The surface that the binder covered on the MerR family transcriptional regulator of Ligilactobacillus agilis was mostly helical, a strip of leucines and isoleucines bordered by polar and charged side chains. Against it lay an 88-residue minibinder, whose first helix made most of the contacts while the second supplied the rest.

Target sequence: MIAEEKYYRIGEVAKLYNLTTPTIRFYEEIGLFPNLKRSAGSLRMFSAEELACIEDVECLKKTGMPLKDIADYIKWKQAGDSNLLQRLELIIKRAQTSDFNQGSSPLN

Starting binder sequence: RRRRREREEEEEEEEERERFRERIPVIIRALFRLYRDFERLIEEREREREREGEEEEESEEELAFLSERRSLVPQVIKKLRKELKAAQ

Here is the predicted structure of the unmutated complex.
Amino acid sequence: MIAEEKYYRIGEVAKLYNLTTPTIRFYEEIGLFPNLKRSAGSLRMFSAEELACIEDVECLKKTGMPLKDIADYIKWKQAGDSNLLQRLELIIKRAQTSDFNQGSSPLN
Amino acid sequence: RRRRREREEEEEEEEERERFRERIPVIIRALFRLYRDFERLIEEREREREREGEEEEESEEELAFLSERRSLVPQVIKKLRKELKAAQ
Repeated sequence: MIAEEKYYRIGEVAKLYNLTTPTIRFYEEIGLFPNLKRSAGSLRMFSAEELACIEDVECLKKTGMPLKDIADYIKWKQAGDSNLLQRLELIIKRAQTSDFNQGSSPLN
Repeated sequence: RRRRREREEEEEEEEERERFRERIPVIIRALFRLYRDFERLIEEREREREREGEEEEESEEELAFLSERRSLVPQVIKKLRKELKAAQ
């Protein structure tokens, strides 16, 4: 039997990923959860889609990627495979030994 | 006095390099995921060309370009593994 889809409240999500609720609200504000649903009482309902997005964000933070680049990366990934080259560029920047807050091009 | 500043700068650079090395496993993991996305896209484009039955020079150039970009991934991984081993 296929399991029923589960929704999480923002407090549960914060606990799952050791984040604060303001941080999760900020992720929503910058557009990382385009399909986030709300209950009849306007409570945020996080599905597996939003949890996967948060996991991606947290993983990219560990690479040292700046949050604005993470937002671009995630939005490009959500748009499909047409932006693979741009995503490659962002990851390759993290493979340099230079300051990870600078936007130098690593390819040549 | 200038020696002291130069020594502090050297220590800061080594700490930054060590912090970078700590990130290498996560960066490699992200690169593996990206490599699989490239493989999927290239296979999809190859199937689309075969299904349509026509080959265009621009379509061939696109596939070659994507394959070249994909090949950067193992090159970067090799460099990162080398950096990780250099600390041992």

All structures and binding effects described here were computed, and none was tested by experiment. Each mutant was made from, and compared with, the best design up to that point, called the template. The starting design was the first template.

The first mutant had alanine in place of Leu80, a second-helix residue that rested against the target's Ala95. The mutation was predicted to weaken binding greatly, and no reliable complex emerged. Because the opposing alanine offered only a methyl group, the binder probably needed the longer leucine to reach it.

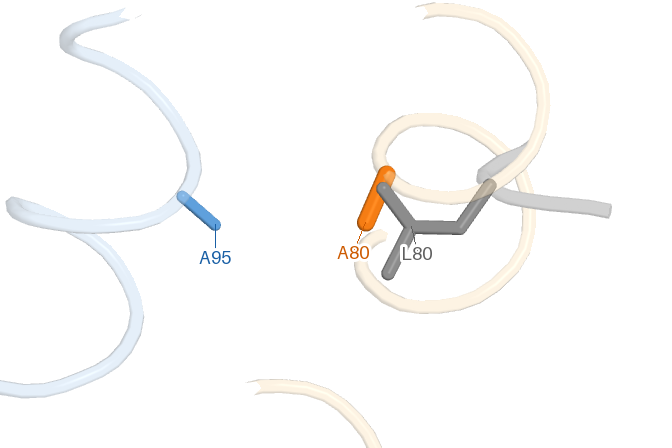
Alanine (orange) in place of Leu80 (gray), beside the target's Ala95 (blue). Throughout, dashed lines are the polar contacts of just the one model drawn; the description keeps to bonds found in a majority of the models.

Earlier in the same helix, Phe65 lay against the target's Leu85. The variant with valine in place of Phe65 looked, in the model, like neither a better nor a worse binder than the template, and was not kept. Valine only grazed Leu85, which suggested that close packing from this position contributed little.

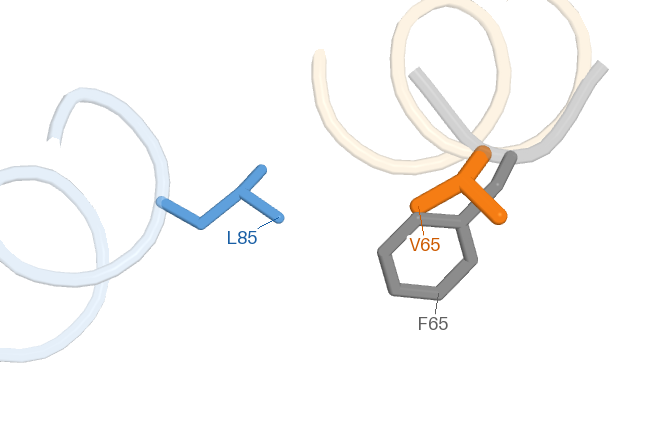
Valine in place of Phe65, beside the target's Leu85.

A double mutant in the first helix carried glutamine in place of Phe20 and tryptophan in place of Asp37. The phenylalanine had covered the target's Ala95, Gln96 and Thr97; the aspartate had touched its Leu84 and formed a salt bridge with its Arg87, close to the like charge of its Asp81. According to the model, the pair likely diminished binding severely. The binder could not be placed with confidence, and the lost ring, the lost salt bridge or the added bulk could each have been responsible.

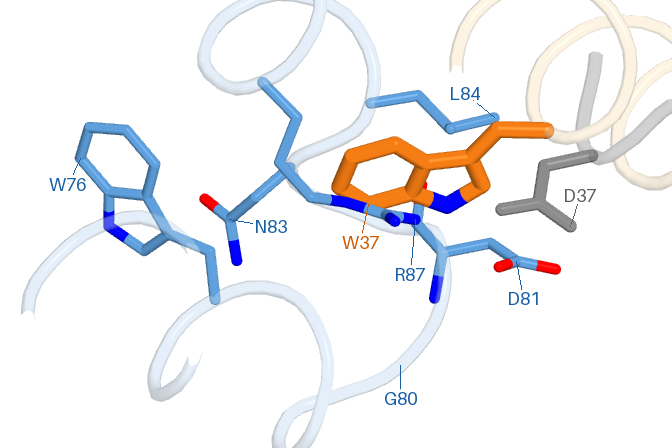
Tryptophan in place of Asp37, superimposed on the template's pose near the target's Trp76, Asp81, Leu84 and Arg87.

The binder's Arg40, also in the first helix, formed a salt bridge with Asp81 in a target loop. The computed consequence of asparagine in place of Arg40 was much weakened binding. The short, neutral amide found no lasting partner, and a new contact between the binder's Leu34 and the target's Ile91 did not compensate. The arginine may have served both to hold Asp81 and to offset its repulsion of the binder's Asp37.

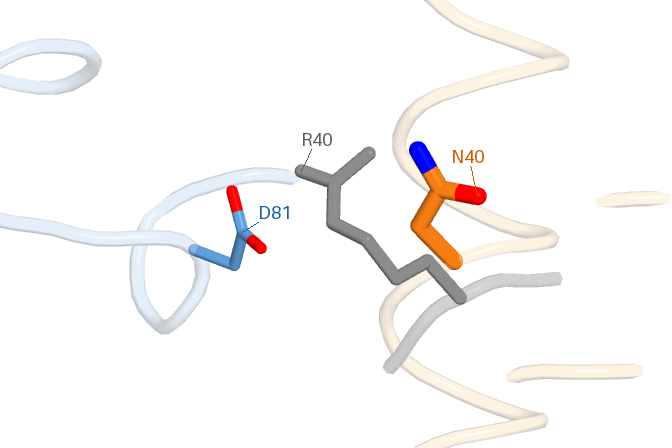
Asparagine in place of Arg40, with the target's Asp81.

Another mutant had arginine in place of Phe38, whose ring lay on the target's Leu84, Leu85 and Leu88. It behaved in the calculation as a badly compromised binder, without a well-defined bound position. A patch of leucines offers a charged group nothing in exchange for the water it sheds, which was the probable difficulty.

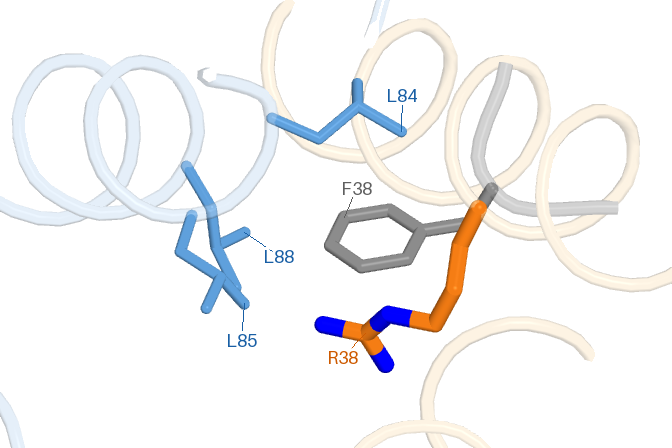
Arginine in place of Phe38, superimposed on the template's pose beside the target's Leu84, Leu85 and Leu88.

Valine in place of Leu31 was combined with methionine in place of Phe65; the original residues had touched the target's Ile91 and Leu85, respectively. With both mutations, predicted binding came out far weaker than for the template, and the docking was uncertain. Since position 65 had tolerated valine, suspicion fell on the shorter, β-branched residue at 31, although the two effects were not separated.

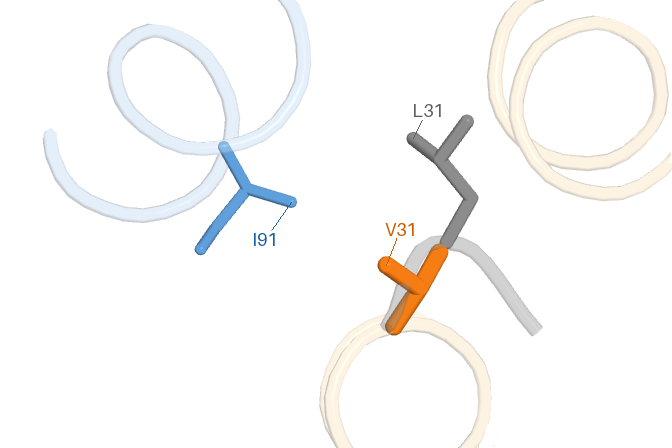
Valine in place of Leu31, opposite the target's Ile91.

In the first helix, Glu16 sat near another negative charge, the target's Asp99. Lysine in place of Glu16 sharply weakened the modeled binding. The lysine made no steady contact with the target, while the binder's Lys79 gained a hydrogen bond to the backbone of the target's Ser104. These contacts did not explain the loss.

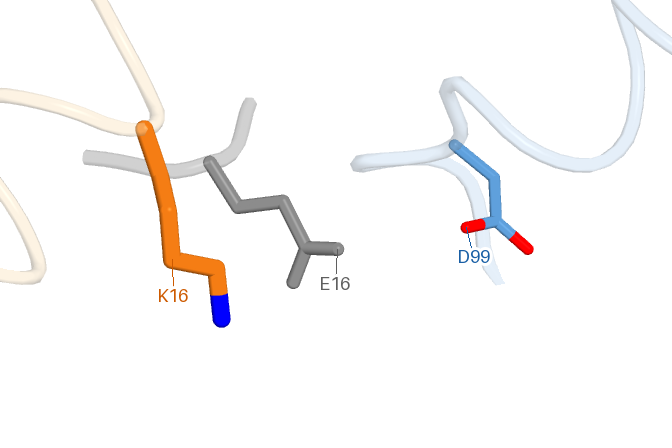
Lysine in place of Glu16, with the target's Asp99.

Arginine in place of Phe20 was next paired with serine in place of Ile27. The ring had covered the target's Ala95 to Thr97, and the isoleucine had touched its Thr63 and Arg94. This variant looked like a far worse binder than the template in the prediction, which gave no dependable arrangement of the chains. Making two nonpolar contact residues polar probably cost too much packing, though neither could be blamed alone.

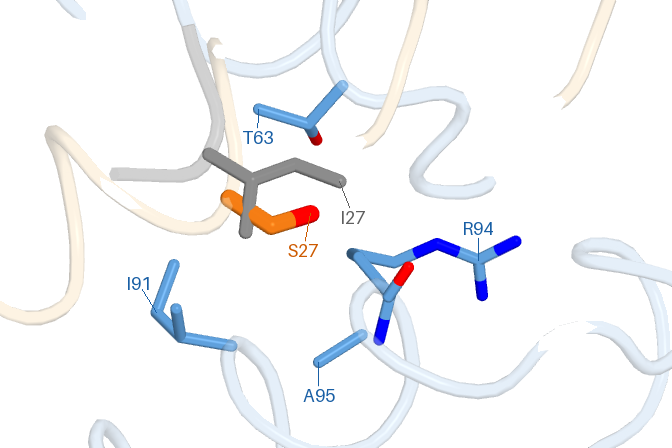
Serine in place of Ile27, superimposed on the template's pose among the target's Thr63, Ile91, Arg94 and Ala95.

A single mutant had phenylalanine in place of Leu31, the first-helix partner of the target's Ile91. By the model's account, this likely reduced binding a great deal, and the binder's position became doubtful. The side chain was still hydrophobic, so the broad, rigid shape of the ring was the plausible cause.

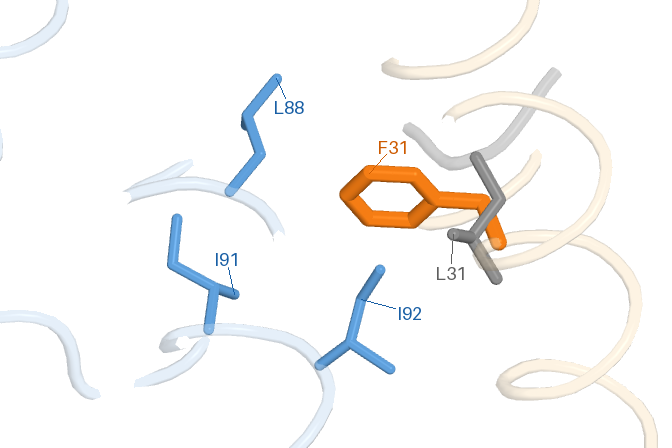
Phenylalanine in place of Leu31, near the target's Leu88, Ile91 and Ile92.

Tyrosine in place of Glu16 exchanged the acid near the target's Asp99 for a neutral ring. The predicted consequence was greatly weakened binding, with no trustworthy complex to inspect. As neither reversing nor removing the charge had helped, the glutamate may have mattered within the binder, perhaps by pairing with arginines along its own helix.

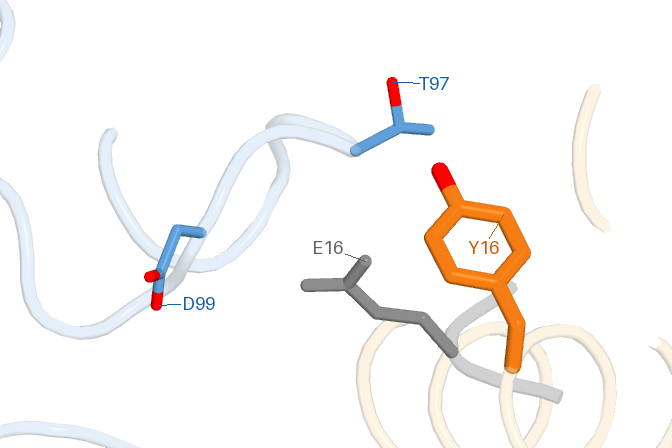
Tyrosine in place of Glu16, superimposed on the template's pose near the target's Thr97 and Asp99.

Two turns along, the binder's Arg23 leaned on the target's Thr63. The variant with glutamate in place of Arg23 behaved as a severely compromised binder in the model and found no clear seat on the target. The shorter side chain may have lost that packing, or its charge may have clashed with the binder's nearby glutamates.

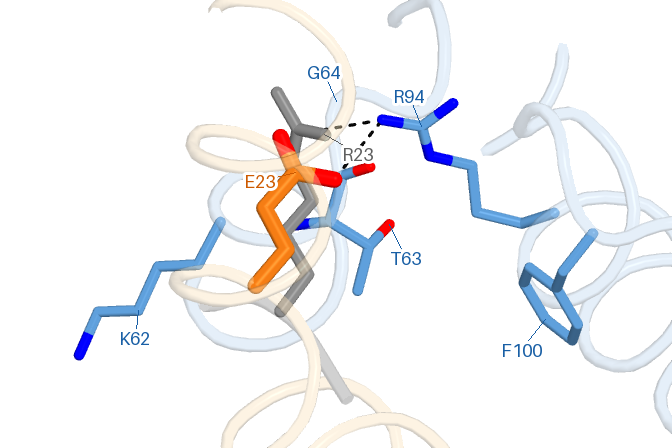
Glutamate in place of Arg23, near the target's Lys62, Thr63, Gly64 and Arg94.

Ile27, the binder residue that touched the target's Thr63 and Arg94, was then changed alone. With methionine in place of Ile27, computed binding came out much weaker than for the template. The complex was too uncertain to show why, but the result suggested that the compact branching of isoleucine mattered beyond its nonpolar character.

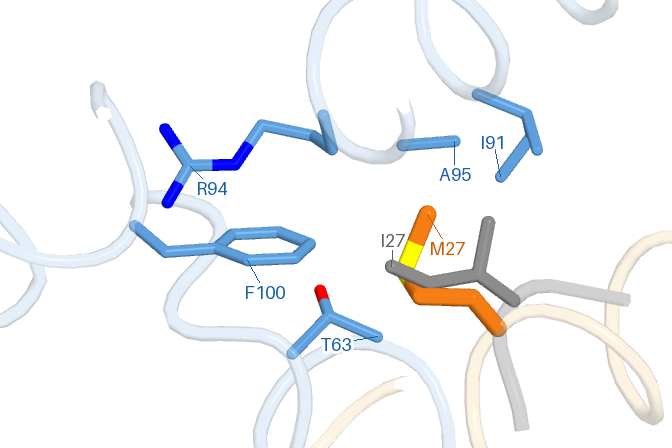
Methionine in place of Ile27, among the target's Thr63, Ile91, Arg94 and Ala95.

Histidine in place of Arg23 again altered a contact with the target's Thr63. It was predicted to weaken binding drastically, and left the binding geometry unresolved. Histidine is mostly neutral, so an added negative charge could not account for both results at this position; the reach or positive charge of arginine seemed the common loss.

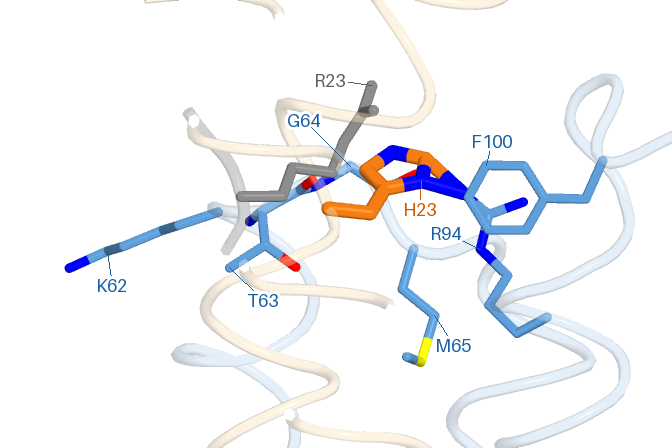
Histidine in place of Arg23, near the target's Lys62 to Met65, Arg94 and Phe100.

In the middle of the binding face, the binder's Leu34 nestled against the target's Arg87 and Leu88. The variant with phenylalanine in place of Leu34 looked, as modeled, like a much poorer binder than the template. It gave no convincing complex, possibly because the ring was too large for the space between the helices.

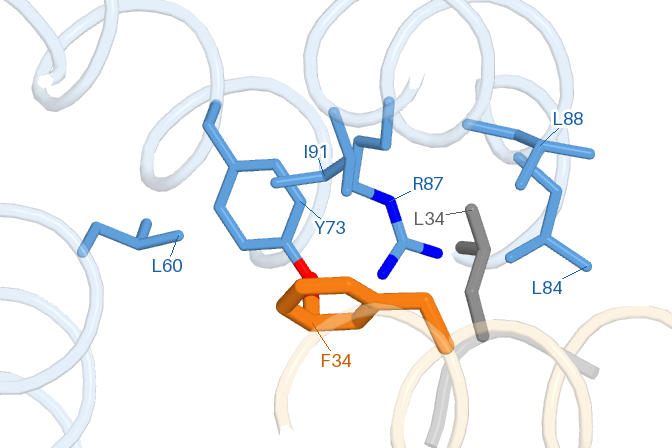
Phenylalanine in place of Leu34, among the target's Tyr73, Leu84, Arg87, Leu88 and Ile91.

One turn away, the binder's Ala30 touched only the target's Ile91. From what the model indicated, methionine in place of Ala30 likely enhanced binding, and this mutant became the template. Methionine kept the old contact and reached the target's Cys59, Leu60 and Tyr73, while the binder's Leu34 and Leu72 gained contacts with the target's Ile91 and Ile92, respectively. The flexible, nonpolar chain apparently filled a hollow that alanine had left empty.

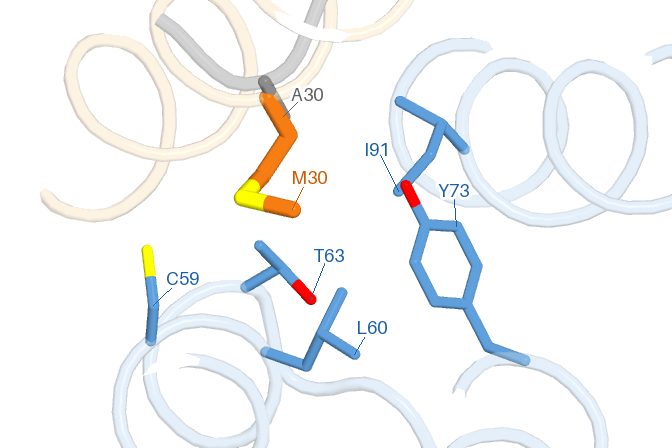
Methionine in place of Ala30, among the target's Cys59, Leu60, Thr63, Tyr73 and Ile91.

On this template, aspartate in place of Leu34 changed a residue that now touched the target's Arg87, Leu88 and Ile91. The expected consequence was heavily weakened binding. Aspartate formed a salt bridge with Arg87 and both touched and hydrogen-bonded to the target's Tyr73, while the binder's Arg33 came near the like charge of the target's Lys77. The new polar bonds probably could not repay the lost hydrophobic packing and the cost of burying a carboxylate.

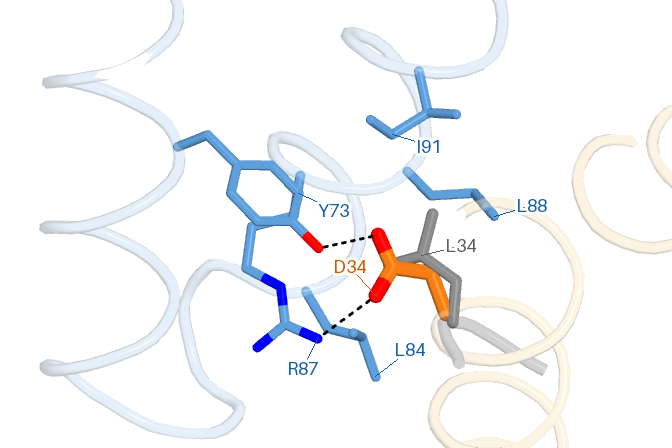
Aspartate in place of Leu34, among the target's Tyr73, Arg87, Leu88 and Ile91.

Glutamine in place of Glu9, which had no regular contact with the target, came together with isoleucine in place of Phe38, which covered the target's Leu84, Leu85 and Leu88. The variant behaved in the prediction as roughly equivalent to the template and was not adopted. Isoleucine held Leu84 and Leu85, and the binder's Val73 picked up Leu88. The binder's Leu66 also reached Leu85 and its Arg69 paired with the target's Glu89, but its Asp37 and Leu72 lost, respectively, the salt bridge to Arg87 and the contact with Ile92. Gains and losses seemed to cancel, with a smaller nonpolar residue tolerated where arginine had not been.

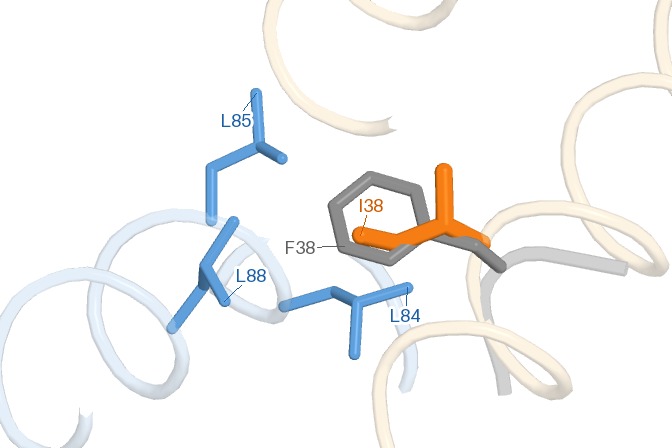
Isoleucine in place of Phe38, beside the target's Leu84, Leu85 and Leu88.

Another double mutant had alanine in place of Val26, which touched the target's Cys59, Lys62 and Thr63, and arginine in place of Leu72, which met its Ile92 from the second helix. With these mutations, predicted binding came out stronger than for the template, and both were carried forward. Alanine kept Lys62 and Thr63, while arginine exchanged the nonpolar contact for a salt bridge with the target's Glu89. That charge pair was a plausible source of the gain, but alanine also favors helices, and neither mutation was tested alone.

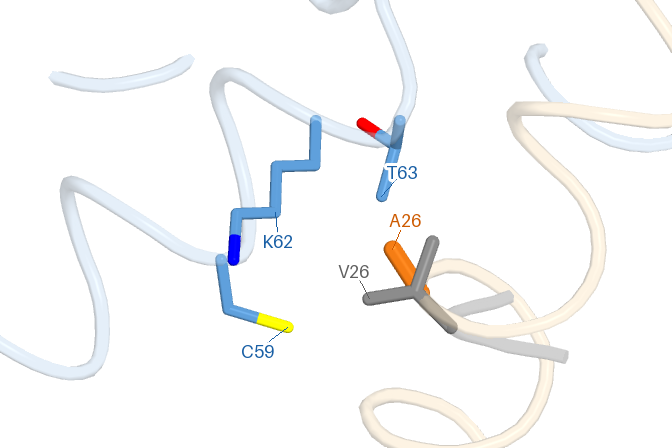
Alanine in place of Val26, beside the target's Cys59, Lys62 and Thr63.

In the second helix of the new template, Val76 rested on the target's Ile92. Threonine in place of Val76 had essentially no effect on computed binding, and the valine stayed. Threonine made the same contact, presumably because it has nearly the same shape.

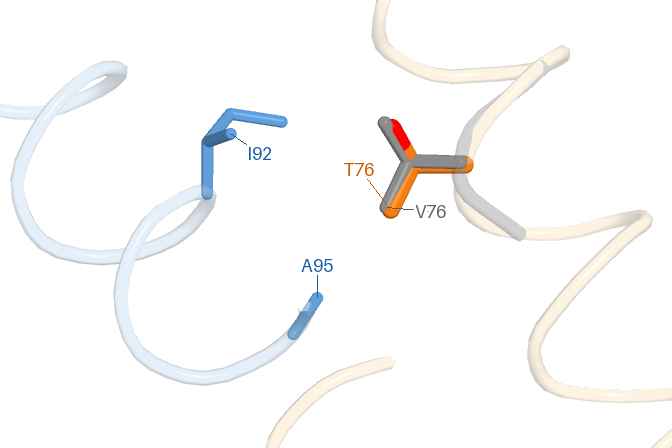
Threonine in place of Val76, near the target's Ile92 and Ala95.

The best design overall therefore carried methionine in place of Ala30, alanine in place of Val26 and arginine in place of Leu72. It was predicted to bind far better than the starting design, through a confidently modeled interface.

Final binder sequence: RRRRREREEEEEEEEERERFRERIPAIIRMLFRLYRDFERLIEEREREREREGEEEEESEEELAFLSERRSRVPQVIKKLRKELKAAQ

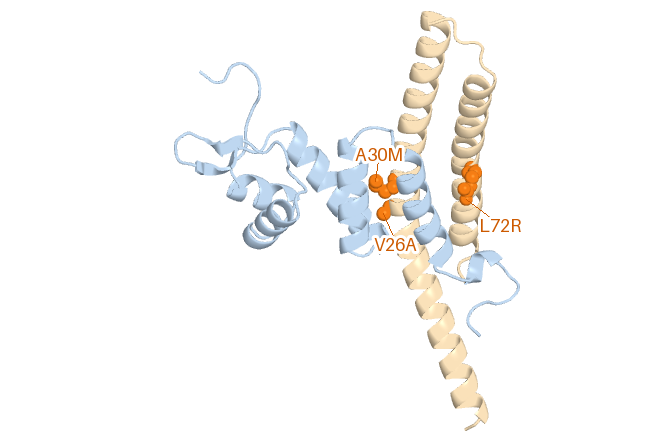
The final complex, with the target in pale blue, the binder in pale orange and the side chains that differ from the start as orange spheres.

Against this target, the predictions favored a closely fitted nonpolar core on the binder's first helix. Ile27, Leu31 and Leu34 covered the surface around the target's Thr63, Leu88 and Ile91, and a long, flexible methionine at binder position 30 reached toward its Cys59, Leu60 and Tyr73. Binder position 38 called for a hydrophobic side chain over the target's Leu84 and Leu85. The target's Ala95 was covered by the binder's Leu80 and Phe20, although the latter was changed only in double mutants.

Around that core, the favored design set Arg40 and Arg72 opposite the target's Asp81 and Glu89, had a small alanine at position 26, and retained Arg23 and Glu16. Binder positions 65 and 76 were more forgiving, accepting valine and threonine, respectively. The predictions argued against arginine at 38 or aspartate at 34, where charge would be buried, and against phenylalanine at 31 or 34, methionine at 27, and cutting back the side chains at 40 or 80. They also cautioned against assuming that a nearby like charge, as at position 16, was a flaw to be removed.